A protein surface made mostly of helices, with acidic and basic side chains crowded among small hydrophobic patches, sets an antibody a hard chemical problem. Its loops have to cover the nonpolar spots without stranding a charge or pressing like charges together. The surface here belongs to the NACHT-NTPase and P-loop NTPases N-terminal domain-containing protein of Xylaria bambusicola, and the sequence may represent just one domain.

Target: MEGFAALGVVVNVAQVLEYGFKLLQKSGNLRDVGVLDPDLDNDARRVRTLAASLSTQALPTSHEGLQNLALQCVEVSAELIEELDALRVTDPKSKRQRVMAIWKSERRKKHIDTLEKRLNSYKTQLNLHLSSLSR

Starting antibody Fv: VH: QVQLQQSGAELVKPGASVKLSCKASGYFNPFRPFNWVRQRPEQGLEWIGWIQFIYDARQYNEKFKGKATLTTDTSSSTAYMQLSRLTSEDSAVYFCARLAGDYRLAYWGQGTLVTVSA VL: DIVMTQSPATLSVTPGDRVSLSCRASQSIGVFVHWYQQKSHESPRLLIKYANYLLSGIPSRFSGSGSGSDFTLSINSVEPEDVGVYYCQNSNELPITFGAGTKLELK

Co-folded model of the target and the binder:
């Protein structure tokens, strides 16, 4: 009974995680911050909004872990948005800022790897919740 | 856990400049911006701007453009804010703070009192 | 810029009172608001993230609610140590903006 209500949340969290992985992959491959894909920023904000909506859904106390996973997805999307904000060049003609962002691309890829590892951890926790529900 | 240590109190004359520092100790994520917040006596919190080490990216609250200049020293994990052309209106406590995500200011320095007095 | 309007400016209370502090955003910001407590001569302290999530170590007498443009911080039984100023903060977009604060004081 509680398991059927929580299954919908599990599916929605899984969708947010999958979307988050795609966003991180696109963010890690950026080469020119002066041509920031506006769809990437919109997608990251959409993930943040959807994850926050899931994190505030009322569930029985036995499913508190699912709400915590949704909140953790908000945190990852927020970290990505912060990085996208830092990559956004306020003066598109600033060669120094563009060169600095490109030169730091390896550090960006390492940061994205850390976020992906966190999403993988959440995906594992989600699968444990799904397994628990089917029992 | 990051800790933020700010420089000591400043007593300066009108027209002068002052440079405040905020040093991070412990582990910190260099992609997280350092933020500066002003609190004048008996008043609320005003966001001044942020600076991010990795991309050398800065954004200022429009109110503080021309007044505040943000810089960093990556080797010492230190953020700096220079305040120019000081007036009595600039007398305040200045906090540095670091984001924990989604513009949350989860880690705060102890504040630096700046007093501008003739 | 998103303007955060807090009311009342000052709230005088007796220990044990249930209180509510209001924060209104100038446009809808979903649940993207944070709340801070600042005690006299201290740095601000983050209390609540995302409108209603209480941070670890914050007493359970604190709670938050609201979405869209109207938000509330509640204390269900005020204690003397709760004296201070409470700020709400827009987290939906830059620039970071705070309300003017609500001062909680004892009668």
């Amino acid at each position: 009974m509680e398991g059927f209500a929580a299954l919908g949340v599990v599916v929605n969290v899984a969708q947010v995680l999958e979307y988050g992985f795609k966003l991180l992959q696109k963010s890690g491959n950026l080469r020119d911050v002066g041509v920031l894909d506006p769809d990437l920023d919109n997608d990251a904000r959409r993930v943040r909004t959807l994850a926050a909506s899931l994190s505030t859904q009322a569930l029985p106390t036995s499913h508190e872990g699912l709400q915590n996973l949704a909140l953790q997805c908000v945190e990852v999307s927020a970290e990505l948005i912060e990085e996208l904000d830092a990559l956004r060049v306020t003066d598109p003609k600033s060669k120094r800022q563009r060169v600095m962002a490109i030169w730091k691309s390896e550090r960006r890829k390492k940061h994205i790897d850390t976020l992906e590892k966190r999403l993988n951890s959440y995906k594992t926790q989600l699968n444990l919740h799904l397994s628990s529900l089917s029992r | 856990q990051v800790q933020l240590q700010q420089s000591g109190a400043e007593l300066v004359k009108p027209g002068a400049s002052v440079k405040l520092s905020c040093k991070a100790s412990g582990y910190f994520n260099p992609f997280r911006p350092f933020n500066w917040v002003r609190q004048r006596p008996e008043q609320g919190l005003e966001w001044i701007g942020w600076i991010q080490f990795i991309y050398d990216a800065r954004q200022y609250n429009e109110k503080f453009k021309g007044k505040a200049t943000l810089t960093t020293d990556t080797s010492s994990s230190t953020a700096y804010m220079q305040l120019s052309r000081l007036t009595s209106e600039d007398s305040a406590v200045y906090f540095c703070a670091r984001l924990a995500g989604d513009y949350r200011l989860a880690y705060w320095g102890q504040g630096t009192l700046v007093t501008v007095s003739a | 810029d998103i303007v955060m309007t807090q009311s009342p400016a000052t709230l005088s209370v007796t220990p044990g009172d249930r209180v509510s502090l209001s924060c209104r955003a100038s446009q809808s910001i979903g649940v993207f608001v944070h709340w801070y407590q600042q005690k006299s001569h201290e740095s601000p302290r983050l209390l609540i993230k995302y409108a209603n999530y209480l941070l670890s170590g914050i007493p359970s007498r604190f709670s938050g609610s609201g979405s869209g443009s109207d938000f509330t911080l509640s204390i269900n039984s005020v204690e003397p140590e709760d004296v201070g100023v409470y700020y709400c903060q827009n987290s939906n977009e830059l620039p970071i903006t705070f309300g003017a604060g609500t001062k909680l004081e004892l009668k």

All the structures and binding effects that follow come from computation, not from experiment. H: and L: mark the antibody's heavy and light chains, each numbered sequentially, and residues with no prefix belong to the target. Each variant is built on and compared with the parent, the best design so far. At the outset, the parent has no reliably predicted position on the target.

The first variant combines H:F31N in CDR-H1 with H:G101N in CDR-H3, and the predicted effect is negative. One mutation trades an aromatic ring for a small amide, and the other adds a side chain to a flexible glycine. Neither parent nor variant docks convincingly, so there are no contacts to explain the result.

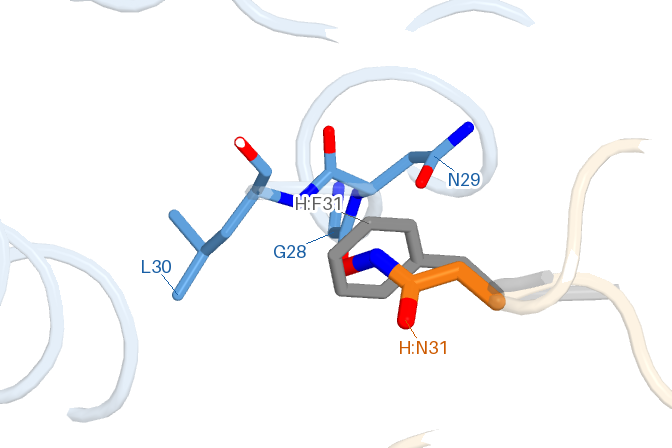
H:F31N near target G28, N29 and L30, with the parent overlaid on the variant's pose, the old side chain in gray, the new one in orange and target residues in blue. Throughout, dashed lines are the polar contacts of just the one model drawn; the text follows the consensus of the predictions, so the two can differ.

H:A57V in CDR-H2, together with H:L99V in CDR-H3, is predicted to impair binding. Both introduce a β-branched side chain, which restricts the backbone, but the placement is still too uncertain to suggest a cause. The starting design remains the parent.

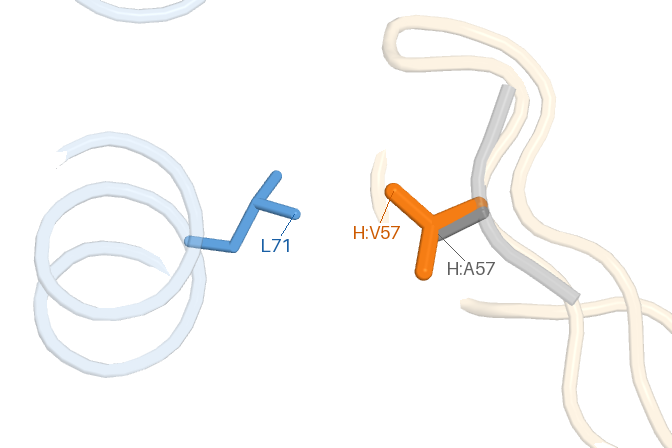
H:A57V near target L71, with the parent overlaid on the variant's pose.

H:I54F, a single mutation in CDR-H2, is predicted to improve binding. The antibody now takes up a well-defined pose, in which H:F54 lies against K104 and R107 and makes a backbone hydrogen bond to K104. Lysine and arginine have long hydrocarbon stems beneath their charges, and a flat ring probably covers these better than isoleucine can. This variant becomes the parent.

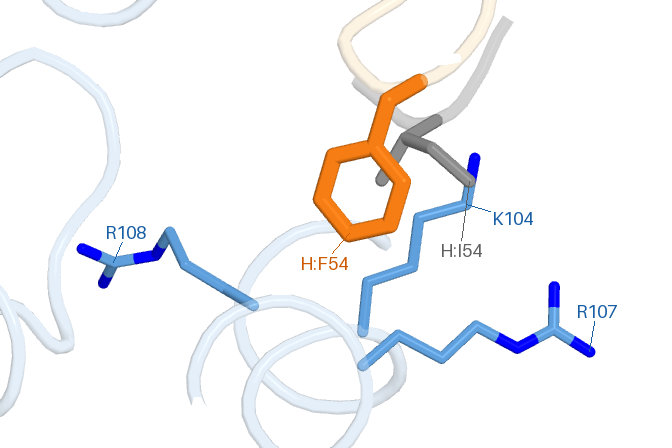
H:I54F with target K104, R107 and R108.

Pairing H:G101N with L:Y50E in CDR-L2 has a strongly negative predicted effect. In the parent, L:Y50 rests on the hydrophobic L71 and V74, while H:G101 only grazes A78 and E82. The variant has no dependable pose. Glutamate would put a negative charge on a nonpolar patch beside the acidic E75, which is a plausible cause. However, H:G101N has now appeared in two unfavorable variants and may share the blame.

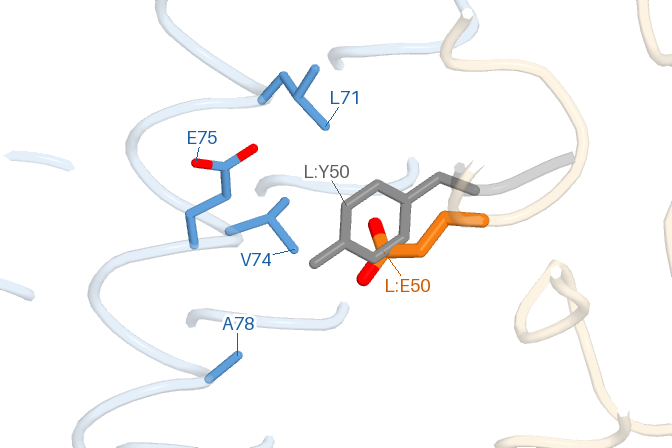
L:Y50E overlaid on the parent's pose, with target L71, V74, E75 and A78.

H:F54L with L:Y50N is predicted to impair binding severely, and the pose again becomes uncertain. The pair removes the ring that lies on K104 and R107 as well as the one that covers L71 and V74. Either loss could be enough. Leucine, like the original isoleucine, is hydrophobic but not flat, while asparagine offers little to a nonpolar surface.

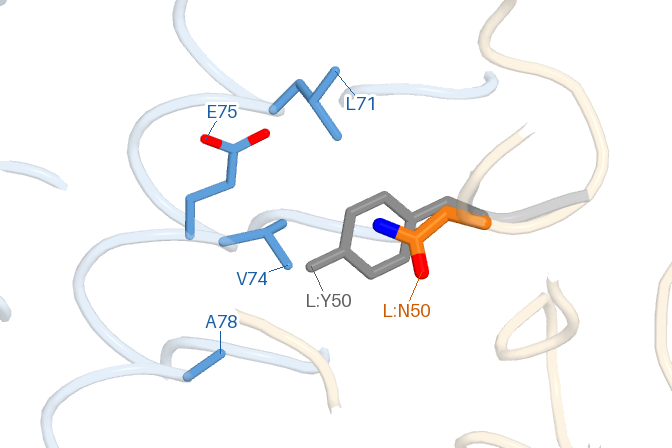
L:Y50N overlaid on the parent's pose, with target L71, V74, E75 and A78.

For H:Y103W in CDR-H3, the predicted effect is strongly negative. The parent's tyrosine hydrogen-bonds to D85, whereas the variant cannot be placed with confidence. Tryptophan is still aromatic, but it is bulkier and lacks the hydroxyl. Since nothing else changes, this position appears to need tyrosine's particular shape or its ability to reach D85.

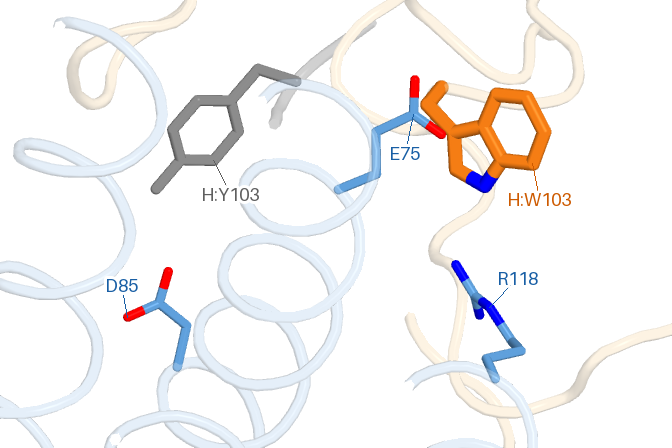
H:Y103W overlaid on the parent's pose, with target E75, D85 and R118.

The neighboring mutations H:F54I and H:Y55F are predicted to impair binding sharply, leaving no settled pose. In the parent, H:Y55 sits against E83, A86, L87 and R108 and hydrogen-bonds to E83 and R108, which a phenylalanine side chain cannot do. Yet H:F54I also undoes the mutation that first gave a defined pose, so the cost of losing the hydroxyl cannot be read separately.

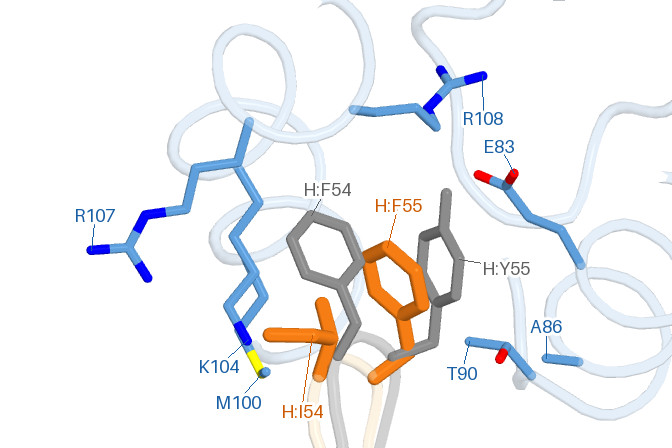
H:Y55F and H:F54I overlaid on the parent's pose, with target residues including E83, A86, K104, R107 and R108.

H:D102N in CDR-H3 and L:N92D in CDR-L3 together have a positive predicted effect. In essence, a negative charge moves from one chain to the other. H:D102 forms a salt bridge with R48, and H:N102 replaces it with a hydrogen bond while keeping the contact with A78 and the backbone hydrogen bond to E82. Meanwhile, where L:N92 only brushes R48, L:D92 takes over the salt bridge and adds backbone hydrogen bonds to R45 and R48.

The charge may simply be better off near these arginines and away from the acidic E82, although neither mutation is tested alone. Elsewhere, L:Y50 gains a hydrogen bond to E75, H:Y103 gains a backbone hydrogen bond to E82, and L:L94 meets D85. L:S91 lets go of R48, as H:Y55 does of A86. Both mutations are carried forward.

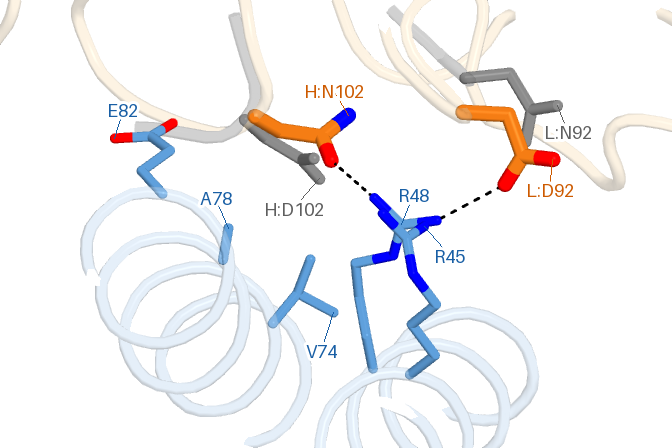
H:D102N and L:N92D with target R45, R48, V74, A78 and E82.

With H:Y55H and L:N52V, the latter in CDR-L2, predicted binding is essentially unchanged. Histidine preserves the hydrogen bond to E83 and still lies against L87 and R108, now touching K104 and R107 too. This suggests that another polar ring can stand in for tyrosine. L:V52 gives up only a faint contact with T56, while H:F31 loses touch with E83 and H:Q52 with A86. The parent is kept.

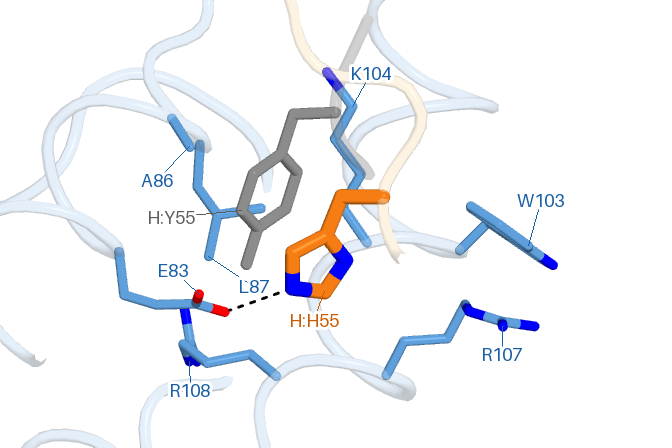
H:Y55H with target residues including E83, L87, K104, R107 and R108.

H:R32K in CDR-H1 plus L:V31I in CDR-L1 is predicted to improve binding. The arginine forms salt bridges with E79 and E82, and the lysine keeps only the one with E82. On the light chain, valine barely reaches A52 and T56, whereas the longer isoleucine sits firmly on A52. H:Y55 also gains a hydrogen bond to R108 and L:K49 a salt bridge with E75, though L:Y53 stops resting on S55. Snugger packing and these adjustments may outweigh the loss at E79, but the credit belongs to the pair, which enters the parent.

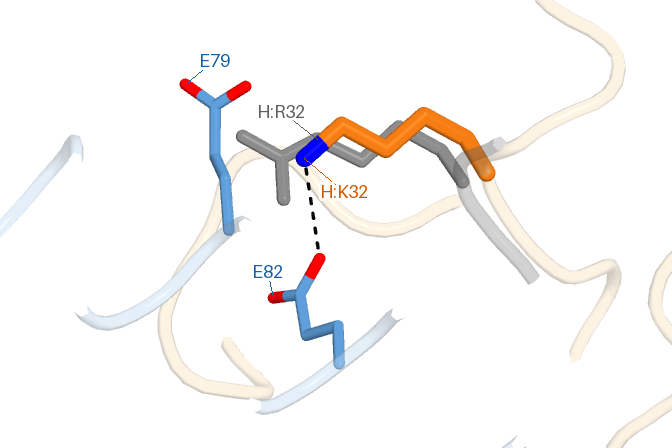
H:R32K with target E79 and E82.

Combining H:L99I with L:L94Y in CDR-L3 is predicted to be neutral. Isoleucine lies against E82 as leucine does, and tyrosine takes over the contact with D85 without adding a hydrogen bond. Both positions seem to tolerate a change of shape, and neither mutation is retained.

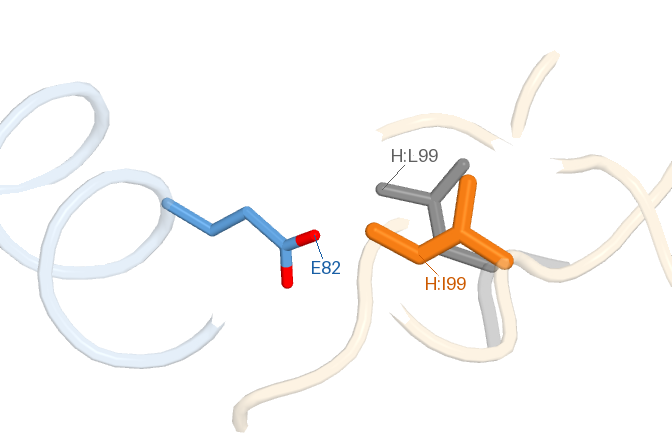
H:L99I with target E82.

When H:L99I is paired with H:Y103K, the predicted effect is negative. In this parent, H:Y103 hydrogen-bonds to R45 and D85 and, through its backbone, to E82. Lysine loses these bonds and brings a positive charge close to R48. H:I99 now only skims E82, and a new contact between H:Q59 and V89 evidently does not compensate. Because H:L99I is tolerated in the previous variant, the lysine is the likelier cause.

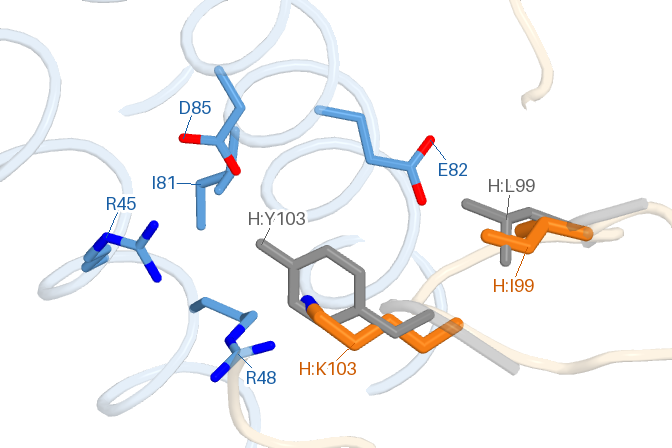
H:Y103K and H:L99I with target R45, R48, I81, E82 and D85.

H:A100E in CDR-H3 with L:G30S in CDR-L1 leaves predicted binding about where it is. A marginal contact between H:A100 and E75 gives way to an equally marginal one between H:E100 and E82. Serine just reaches A52, where glycine has no steady contact. Both positions seem too peripheral here to matter much, and the parent stands.

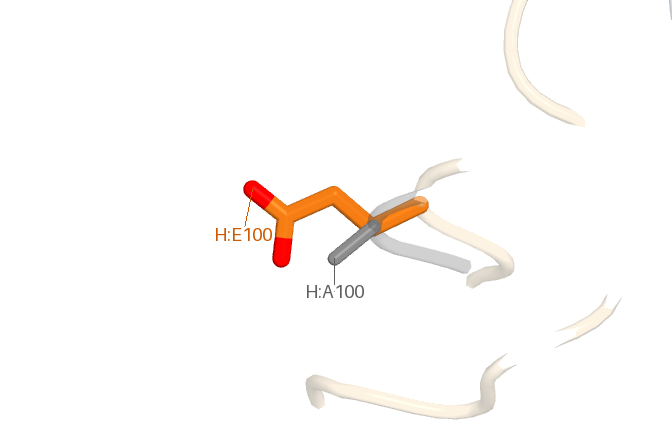
H:A100E, with no target residue close enough to be drawn.

H:F54Y alongside H:L99V makes no appreciable difference to predicted binding. Tyrosine keeps the ring against K104 and R107, extends to R108, and hydrogen-bonds to the backbone of K104 and R108. The shorter valine, however, nearly loses E82. H:Y103 settles against that glutamate, while H:N102 loses its hydrogen bond to R48. Gains and losses may cancel, and the parent is unchanged, but the result fits the idea that H:54 needs an aromatic ring.

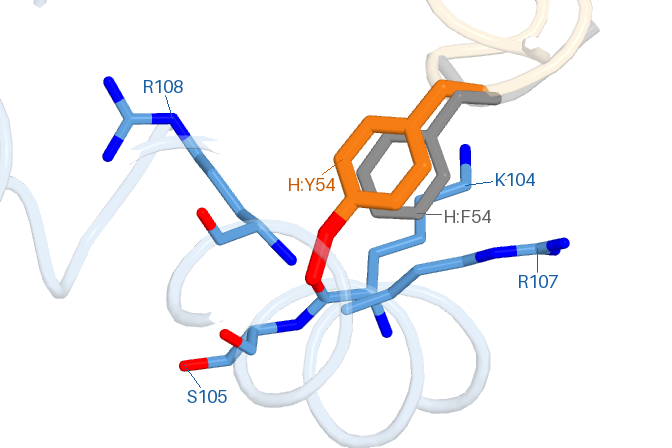
H:F54Y with target K104, S105, R107 and R108.

H:N29D in CDR-H1, combined with L:G30S, is predicted to improve binding. The local contacts do not explain why: neither asparagine nor aspartate touches the target steadily, and L:S30 again only grazes A52. Farther away, H:F54 shifts from K104 toward I102 and R108, H:Y55 gains a backbone hydrogen bond to R98, and L:K49 loses its salt bridge with E75. An indirect effect on loop shape or overall charge is possible. Both mutations are kept.

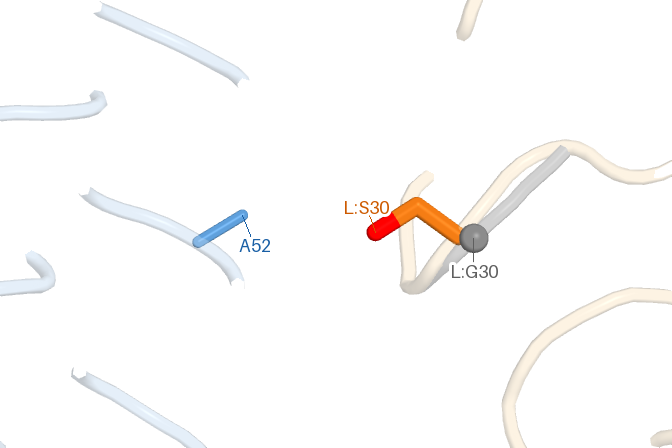
L:G30S with target A52.

That variant is the best design overall, with a confidently modelled interface and far better predicted binding than the start. It carries H:N29D, H:R32K, H:I54F, H:D102N, L:G30S, L:V31I and L:N92D.

Final design: VH: QVQLQQSGAELVKPGASVKLSCKASGYFDPFKPFNWVRQRPEQGLEWIGWIQFFYDARQYNEKFKGKATLTTDTSSSTAYMQLSRLTSEDSAVYFCARLAGNYRLAYWGQGTLVTVSA VL: DIVMTQSPATLSVTPGDRVSLSCRASQSISIFVHWYQQKSHESPRLLIKYANYLLSGIPSRFSGSGSGSDFTLSINSVEPEDVGVYYCQNSDELPITFGAGTKLELK

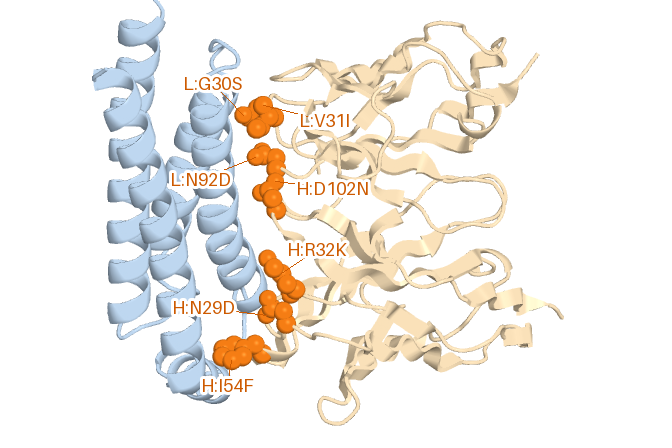
The final complex, with the target in pale blue, the antibody in pale orange and the side chains that differ from the start as orange spheres.

For this target, the predictions favor aromatic rings at a few key positions, with well-placed charges between them. H:54 suits phenylalanine or tyrosine against R107 and R108. H:55 suits a polar ring, tyrosine or histidine, that can hydrogen-bond to E83 while covering L87. Tyrosine is favored at H:103, where it bonds to D85, and at L:50, where it covers L71 and V74 and bonds to E75. Among the supporting positions, the preferred arrangement is aspartate at L:92 and neutral asparagine at H:102 around R48, lysine at H:32 facing E82, and isoleucine at L:31 on A52.

The predictions argue against aliphatic side chains at H:54 and against tryptophan at H:103, or a lysine there that approaches R48. Small polar or acidic replacements at L:50 and asparagine at H:101 also look unfavorable, though these are only ever tested alongside other mutations.